The surface this nanobody covered on its target, a DUF6894 domain-containing protein, combined a helical face with neighboring strands and a loop. It offered a patch of hydrophobic side chains along with several acidic ones.

Target sequence: MRYYFDIADDFLAVSDSEGTEYASLEVATKEAIIAVTSIARDVFTSKGSQVTVTVRNEDRPLFEMTVRMARRQLD

Starting nanobody: QVQLQESGGGLVQAGGSLRLSCAASGSILVIFVMGWYRQAPGKEREFVATIAISGSTNYADSVKGRFTISRDNAKNTVYLQMNSLKPEDTAVYYCAVRSLTRGGGLEYGRYWGQGTQVTVSS

A model of the two together, with the target as the first chain:
Amino acid sequence: MRYYFDIADDFLAVSDSEGTEYASLEVATKEAIIAVTSIARDVFTSKGSQVTVTVRNEDRPLFEMTVRMARRQLD
Amino acid sequence: QVQLQESGGGLVQAGGSLRLSCAASGSILVIFVMGWYRQAPGKEREFVATIAISGSTNYADSVKGRFTISRDNAKNTVYLQMNSLKPEDTAVYYCAVRSLTRGGGLEYGRYWGQGTQVTVSS
Repeated sequence: MRYYFDIADDFLAVSDSEGTEYASLEVATKEAIIAVTSIARDVFTSKGSQVTVTVRNEDRPLFEMTVRMARRQLD
Repeated sequence: QVQLQESGGGLVQAGGSLRLSCAASGSILVIFVMGWYRQAPGKEREFVATIAISGSTNYADSVKGRFTISRDNAKNTVYLQMNSLKPEDTAVYYCAVRSLTRGGGLEYGRYWGQGTQVTVSS
């Protein structure tokens, strides 16, 4: 089945128009987790604090996952 | 951009083996899919194999059991091990990737290599 990963961070967003064929939602979910965590490293080192992936199939949005970083100053 | 550099093509006897390589470089955040496509003279470009970032693979029926795709995520490199080659496998083999890049903006893209010739003699 074809799944689409829309990406948004603090600065920009992009929609996935082509998508990727995966054997199952379980596989697509693992792929999305790897992608969003890889993107998060770049975002956080560029002064961002959040990145979200929205997973869609051809019919509808299924779910979204967000990686957030928060920094609290200590004594 | 993404630049793709293919290598490993050549002339081989039927029944022989070749290993293709393709390295991706550029302003890449993630490469979702790496793959190989081929085009024989006078024919449409056709799918051969793909591999996702997790290692999940997909093969054309005509190459299943003979070809193995793999990737090295640290090197952004995809490989195609081609065994039991047949004259029908003769084609230009193209590397392709589907990636997310950060340059002037956040962009999806599909990028193609220049192709490498594989010739299988009978």

All structures and binding changes described here were predicted by computation, not observed in experiments. Residues are numbered sequentially along each chain, without an antibody numbering scheme. Each round made one swap in the reference, the best design up to that point, and was judged against it.

## Round 1: A52Y

The binder's A52, in CDR2, only grazed target Y22 and E31. Swapping it for tyrosine was predicted to be helpful, and the variant became the reference. Y52 rested against both residues and hydrogen-bonded to the target backbone at E21, while binder L106 lost contact with target I7. The larger side chain probably filled space that alanine had left empty.

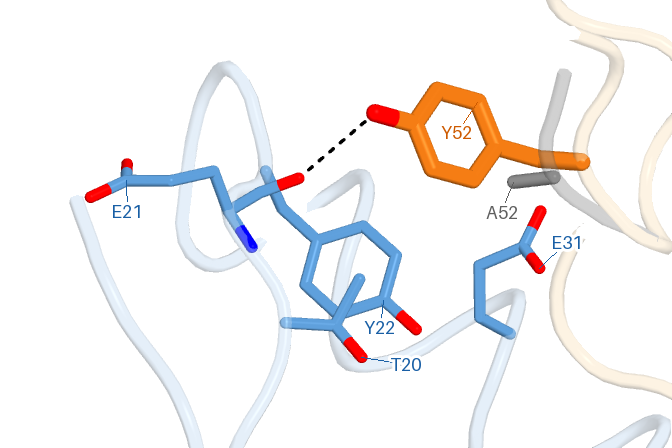
A52Y, with the old side chain in gray, the new one in orange, and target T20, E21, Y22 and E31 in blue. Here and below, any dashes link polar atoms that lie close in one sampled model; the text follows the consensus of the predictions, so the two can differ.

## Round 2: S56R

Arginine replaced S56, a CDR2 residue with no lasting target contact. Predicted affinity decreased sharply, so serine stayed. The variant could not be placed reliably on the target, which left the cause unclear.

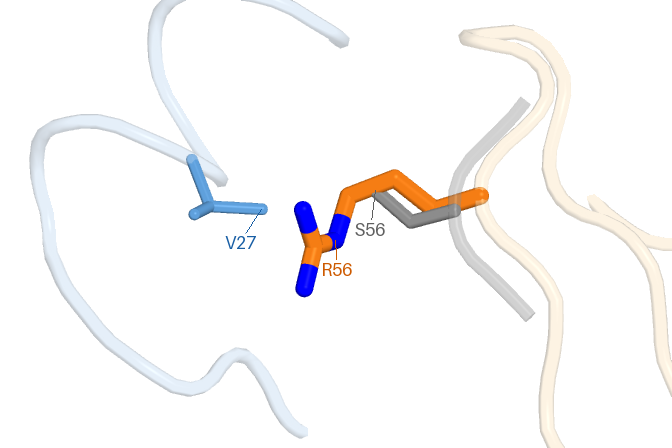
S56R, shown with target V27.

## Round 3: S54K

S54 in CDR2 lay against target K30 and hydrogen-bonded to target E31 through both backbone and side chain. Lysine here was predicted to be very harmful and was dropped. The nanobody adopted a different pose, with K54 touching target F11 and bonding to its backbone. A long side chain likely could not fit where serine had.

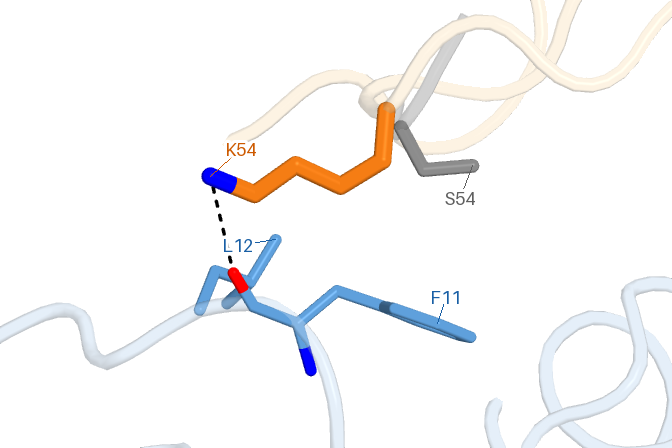
S54K near target F11 and L12, with the old binder laid onto the new pose.

## Round 4: R98K

In CDR3, R98 formed salt bridges with target D16 and E18, leaned on E18 and G19, and hydrogen-bonded to T20. With lysine, predicted affinity increased, and R98K joined A52Y in the reference. K98 kept the links to target D16 and T20, gave up E18, and gained a hydrogen bond to the G19 backbone. Its compact charged tip may have suited this acidic loop better than arginine's broad one.

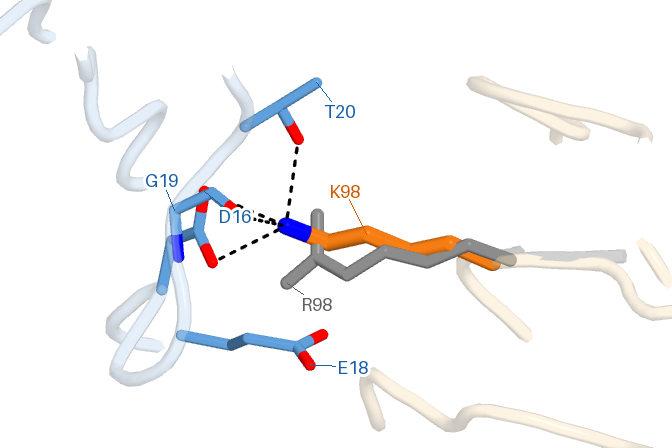
R98K with target D16, E18, G19 and T20.

## Round 5: F32Y

This swap added a hydroxyl to F32, the CDR1 ring that sat against target F5 and A35. A large decrease in predicted affinity followed, and phenylalanine was retained. Y32 touched the same residues, so the contacts did not explain the loss. One possibility is the cost of burying a polar group without a hydrogen-bond partner.

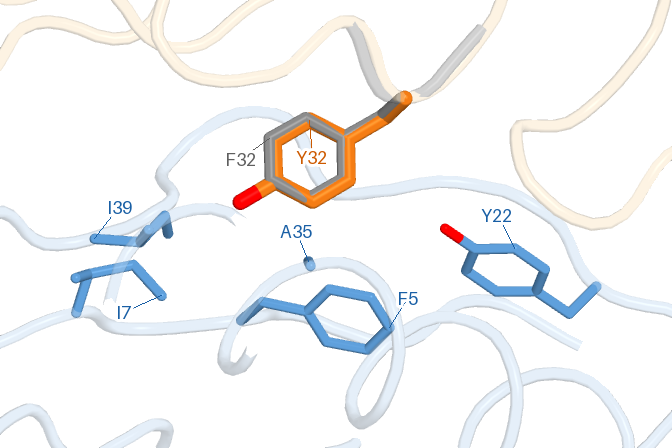
F32Y among target F5, I7, Y22, A35 and I39.

## Round 6: I53F

I53 in CDR2 contacted target E31 and I34, and its backbone hydrogen-bonded to E31. Phenylalanine was predicted to be strongly harmful, leaving the reference unchanged. F53 preserved the hydrogen bond and the I34 contact but no longer nestled against E31. A flat ring may have matched the helix less well than a branched aliphatic chain.

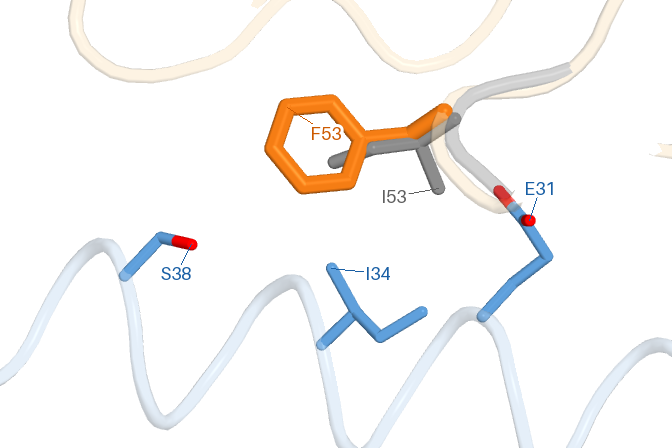
I53F beside target E31, I34 and S38.

## Round 7: S54R

Arginine was tried at binder S54, the neighbor of target K30 and hydrogen-bond partner of E31. Predicted affinity fell steeply, and the swap was discarded. The pose changed, with R54 forming a salt bridge to target D9 and touching F11. As with lysine, the new contacts apparently could not make up for serine's close fit at target E31.

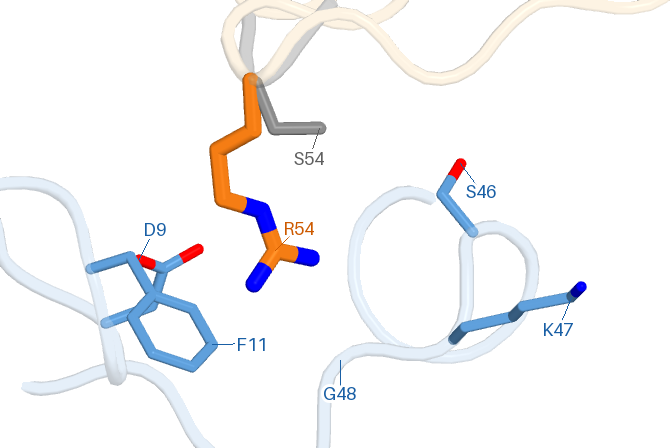
S54R with target D9, F11, S46, K47 and G48, the old binder overlaid on the new pose.

## Round 8: K98Q

Binder K98, which held target D16, G19 and T20, was exchanged for neutral glutamine. The change was predicted to be very harmful, so lysine remained. No dependable pose emerged, though losing the salt bridge to target D16 is a plausible cause.

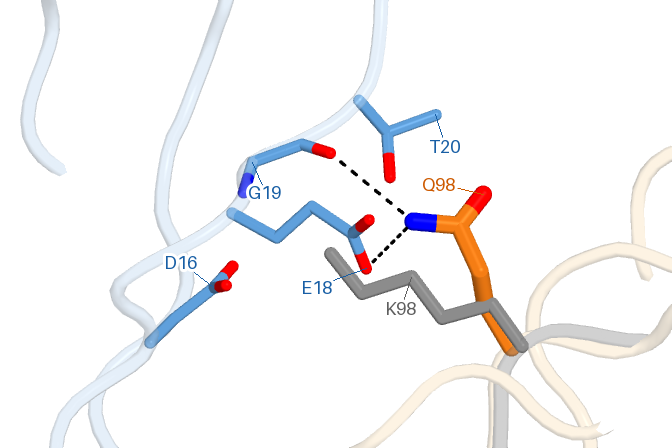
K98Q alongside target D16, E18, G19 and T20.

## Round 9: I53H

Histidine took the place of binder I53 against target E31 and I34. Predicted affinity decreased greatly, and isoleucine was kept. H53 retained the backbone bond and the I34 contact but lost the packing against E31. Binder V30, L100 and L106 also lost touch with target I39, I7 and A13, respectively. Both rings tried here seemed to fit poorly, and this polar one may have unsettled the wider interface.

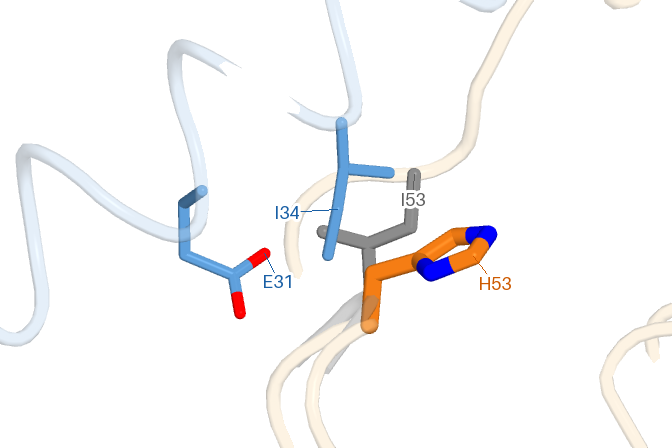
I53H next to target E31 and I34.

## Round 10: L106P

L106 in CDR3 lay across L12, A13 and V14 on a target strand. Proline was predicted to be harmful and was not adopted. P106 reached only L12, while binder L100 gained target V14 and lost I39. Proline's short ring probably covered too little of the strand, and its rigid backbone may have reshaped the loop.

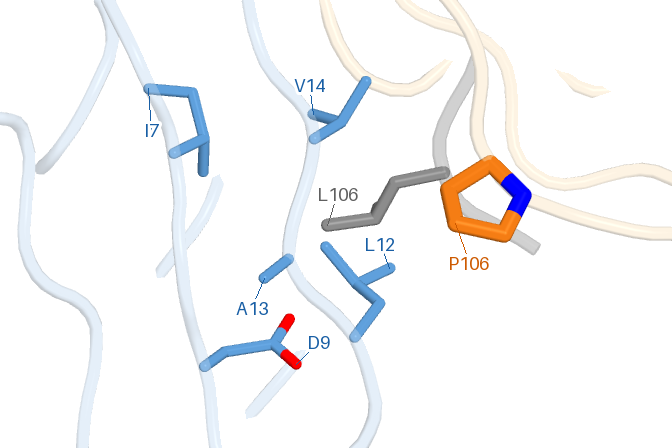
L106P with target I7, D9, L12, A13 and V14.

## Round 11: K98T

Threonine, short and uncharged, replaced binder K98 opposite target D16, G19 and T20. The result was a large decrease in predicted affinity, and the reference stood. The pose was uncertain, as with glutamine. Together, the swaps here suggested a need for a positive charge on a long side chain.

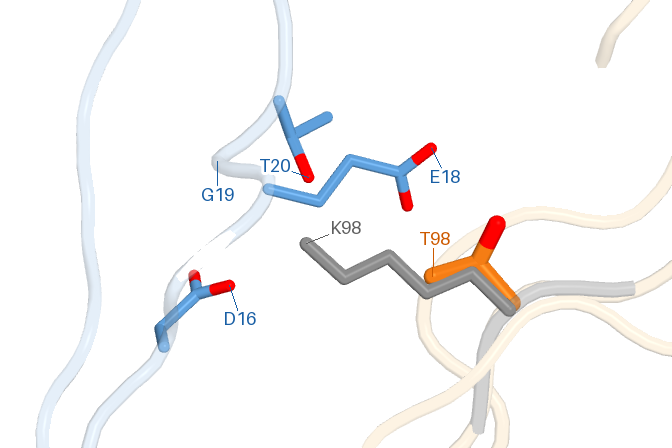
K98T near target D16, E18, G19 and T20, with the variant laid onto the earlier design's pose.

## Round 12: L106I

Binder L106, spanning target L12, A13 and V14, was changed to its isomer isoleucine. This was predicted to be highly harmful, so leucine stayed. I106 touched only V14. Because the two side chains are equal in size, branching closer to the backbone likely spoiled the fit.

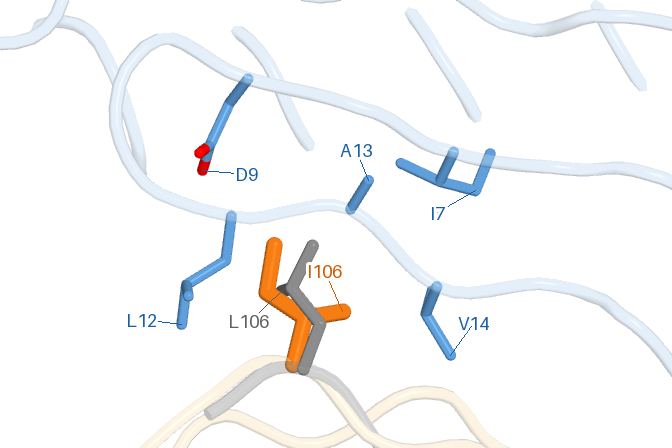
L106I beside target I7, D9, L12, A13 and V14.

## Round 13: V30T

V30 in CDR1 rested on A35 and I39 of the target helix. Threonine keeps its shape but trades a methyl for a hydroxyl. Predicted affinity decreased, and valine was retained. T30 held on to I39 but lost A35, suggesting that this spot preferred a fully nonpolar partner.

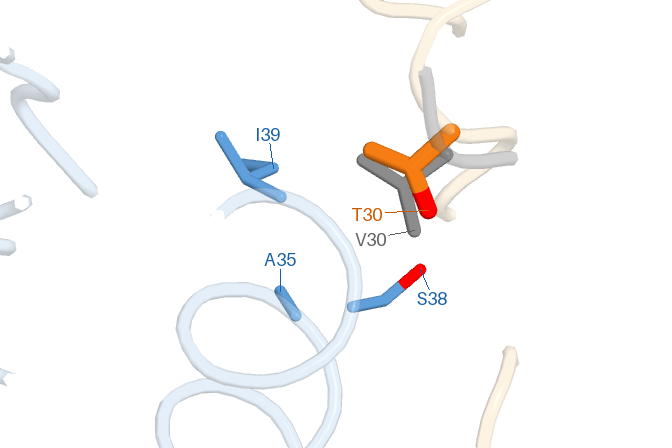
V30T with target A35, S38 and I39.

## Round 14: F32L

Leucine was substituted for binder F32, removing the aromatic ring next to target F5 and A35. The swap was predicted to be very harmful and was set aside. L32 still reached both residues, but binder V30 lost target A35. Taken with the tyrosine result, this pointed to a site suited to a large, flat, nonpolar group.

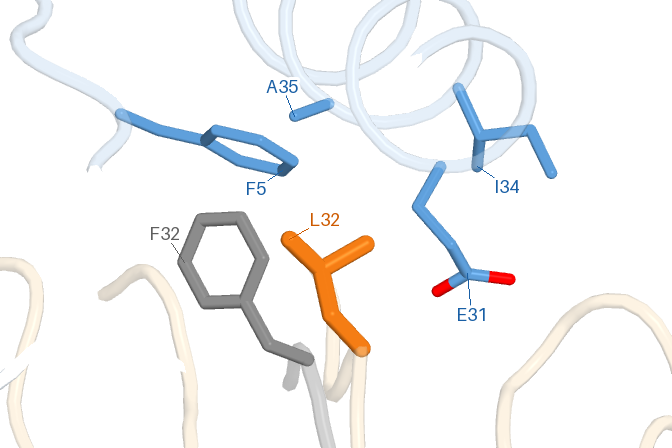
F32L among target F5, E31, I34 and A35.

## Round 15: L106V

Valine shortened binder L106 where it covered target L12, A13 and V14. Predicted affinity dropped far below that of the reference, which was kept. V106 contacted L12 and V14 but missed A13. Every replacement here had lost A13, so leucine's reach across the whole stretch probably mattered.

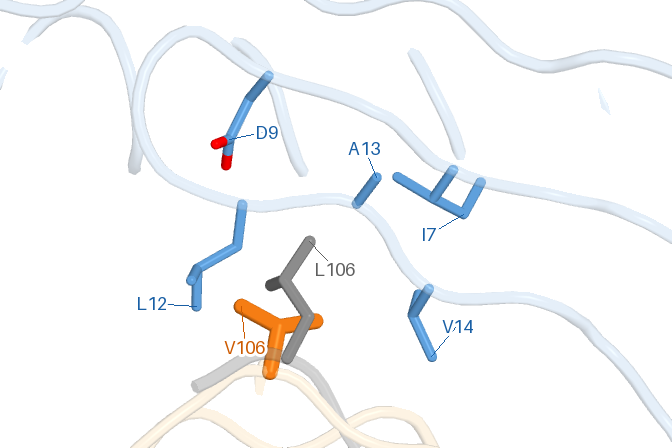
L106V near target I7, D9, L12, A13 and V14.

## Round 16: Y52I

Binder Y52 lay against target Y22 and E31 and hydrogen-bonded to the E21 backbone. Swapping it for isoleucine was predicted to be helpful, giving a new reference. I52 kept both packing contacts without the hydrogen bond. Tyrosine's earlier advantage over alanine had therefore probably come from filling space, which isoleucine may have done more neatly.

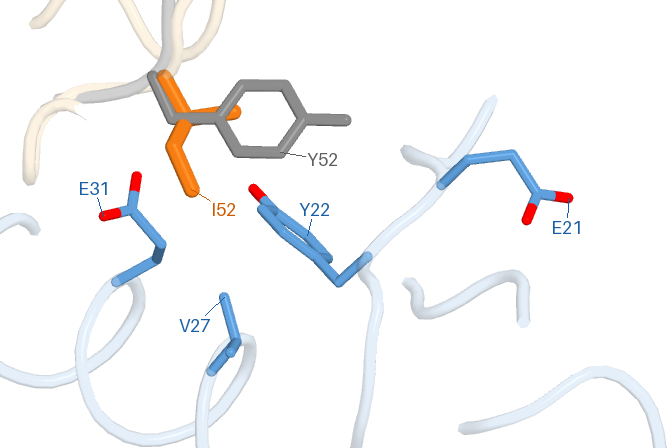
Y52I with target E21, Y22, V27 and E31.

## The final design

The best design carried A52I+R98K relative to the start. Its predicted affinity was far higher than the starting nanobody's, and its interface was modelled with confidence.

Final sequence: QVQLQESGGGLVQAGGSLRLSCAASGSILVIFVMGWYRQAPGKEREFVATIIISGSTNYADSVKGRFTISRDNAKNTVYLQMNSLKPEDTAVYYCAVKSLTRGGGLEYGRYWGQGTQVTVSS

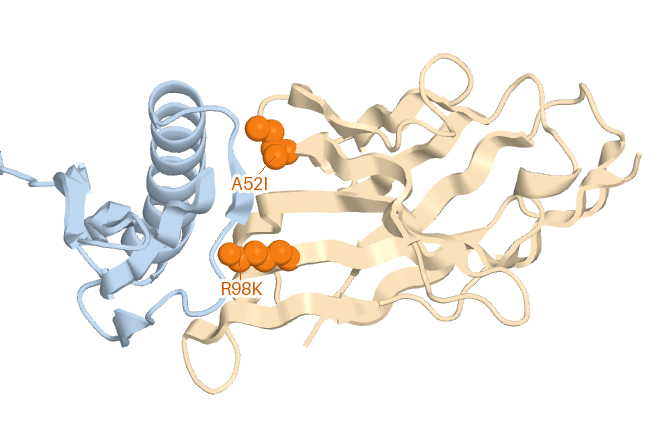
The whole final complex, with the target in pale blue, the binder in pale orange and the side chains changed by A52I+R98K as orange spheres.

Along the target helix and nearby strands, the predictions favored closely fitted nonpolar binder residues: valine at 30, phenylalanine at 32, isoleucine at 52 and 53, and leucine at 106. They also favored a small hydrogen-bonding serine at binder position 54, facing target E31, and a positive charge at 98, preferably lysine, facing target D16.

Other binder residues supported the modelled interface but were never varied. L29, L100 and Y108 supplied packing, R102 formed salt bridges with target D9 and D42, and R110 paired with target E18.

In the binder, the predictions argued against long cationic side chains at 54 or 56, neutral ones at 98, rings at 53, added hydroxyls at 30 or 32, loss of the ring at 32, and proline or beta-branched residues at 106.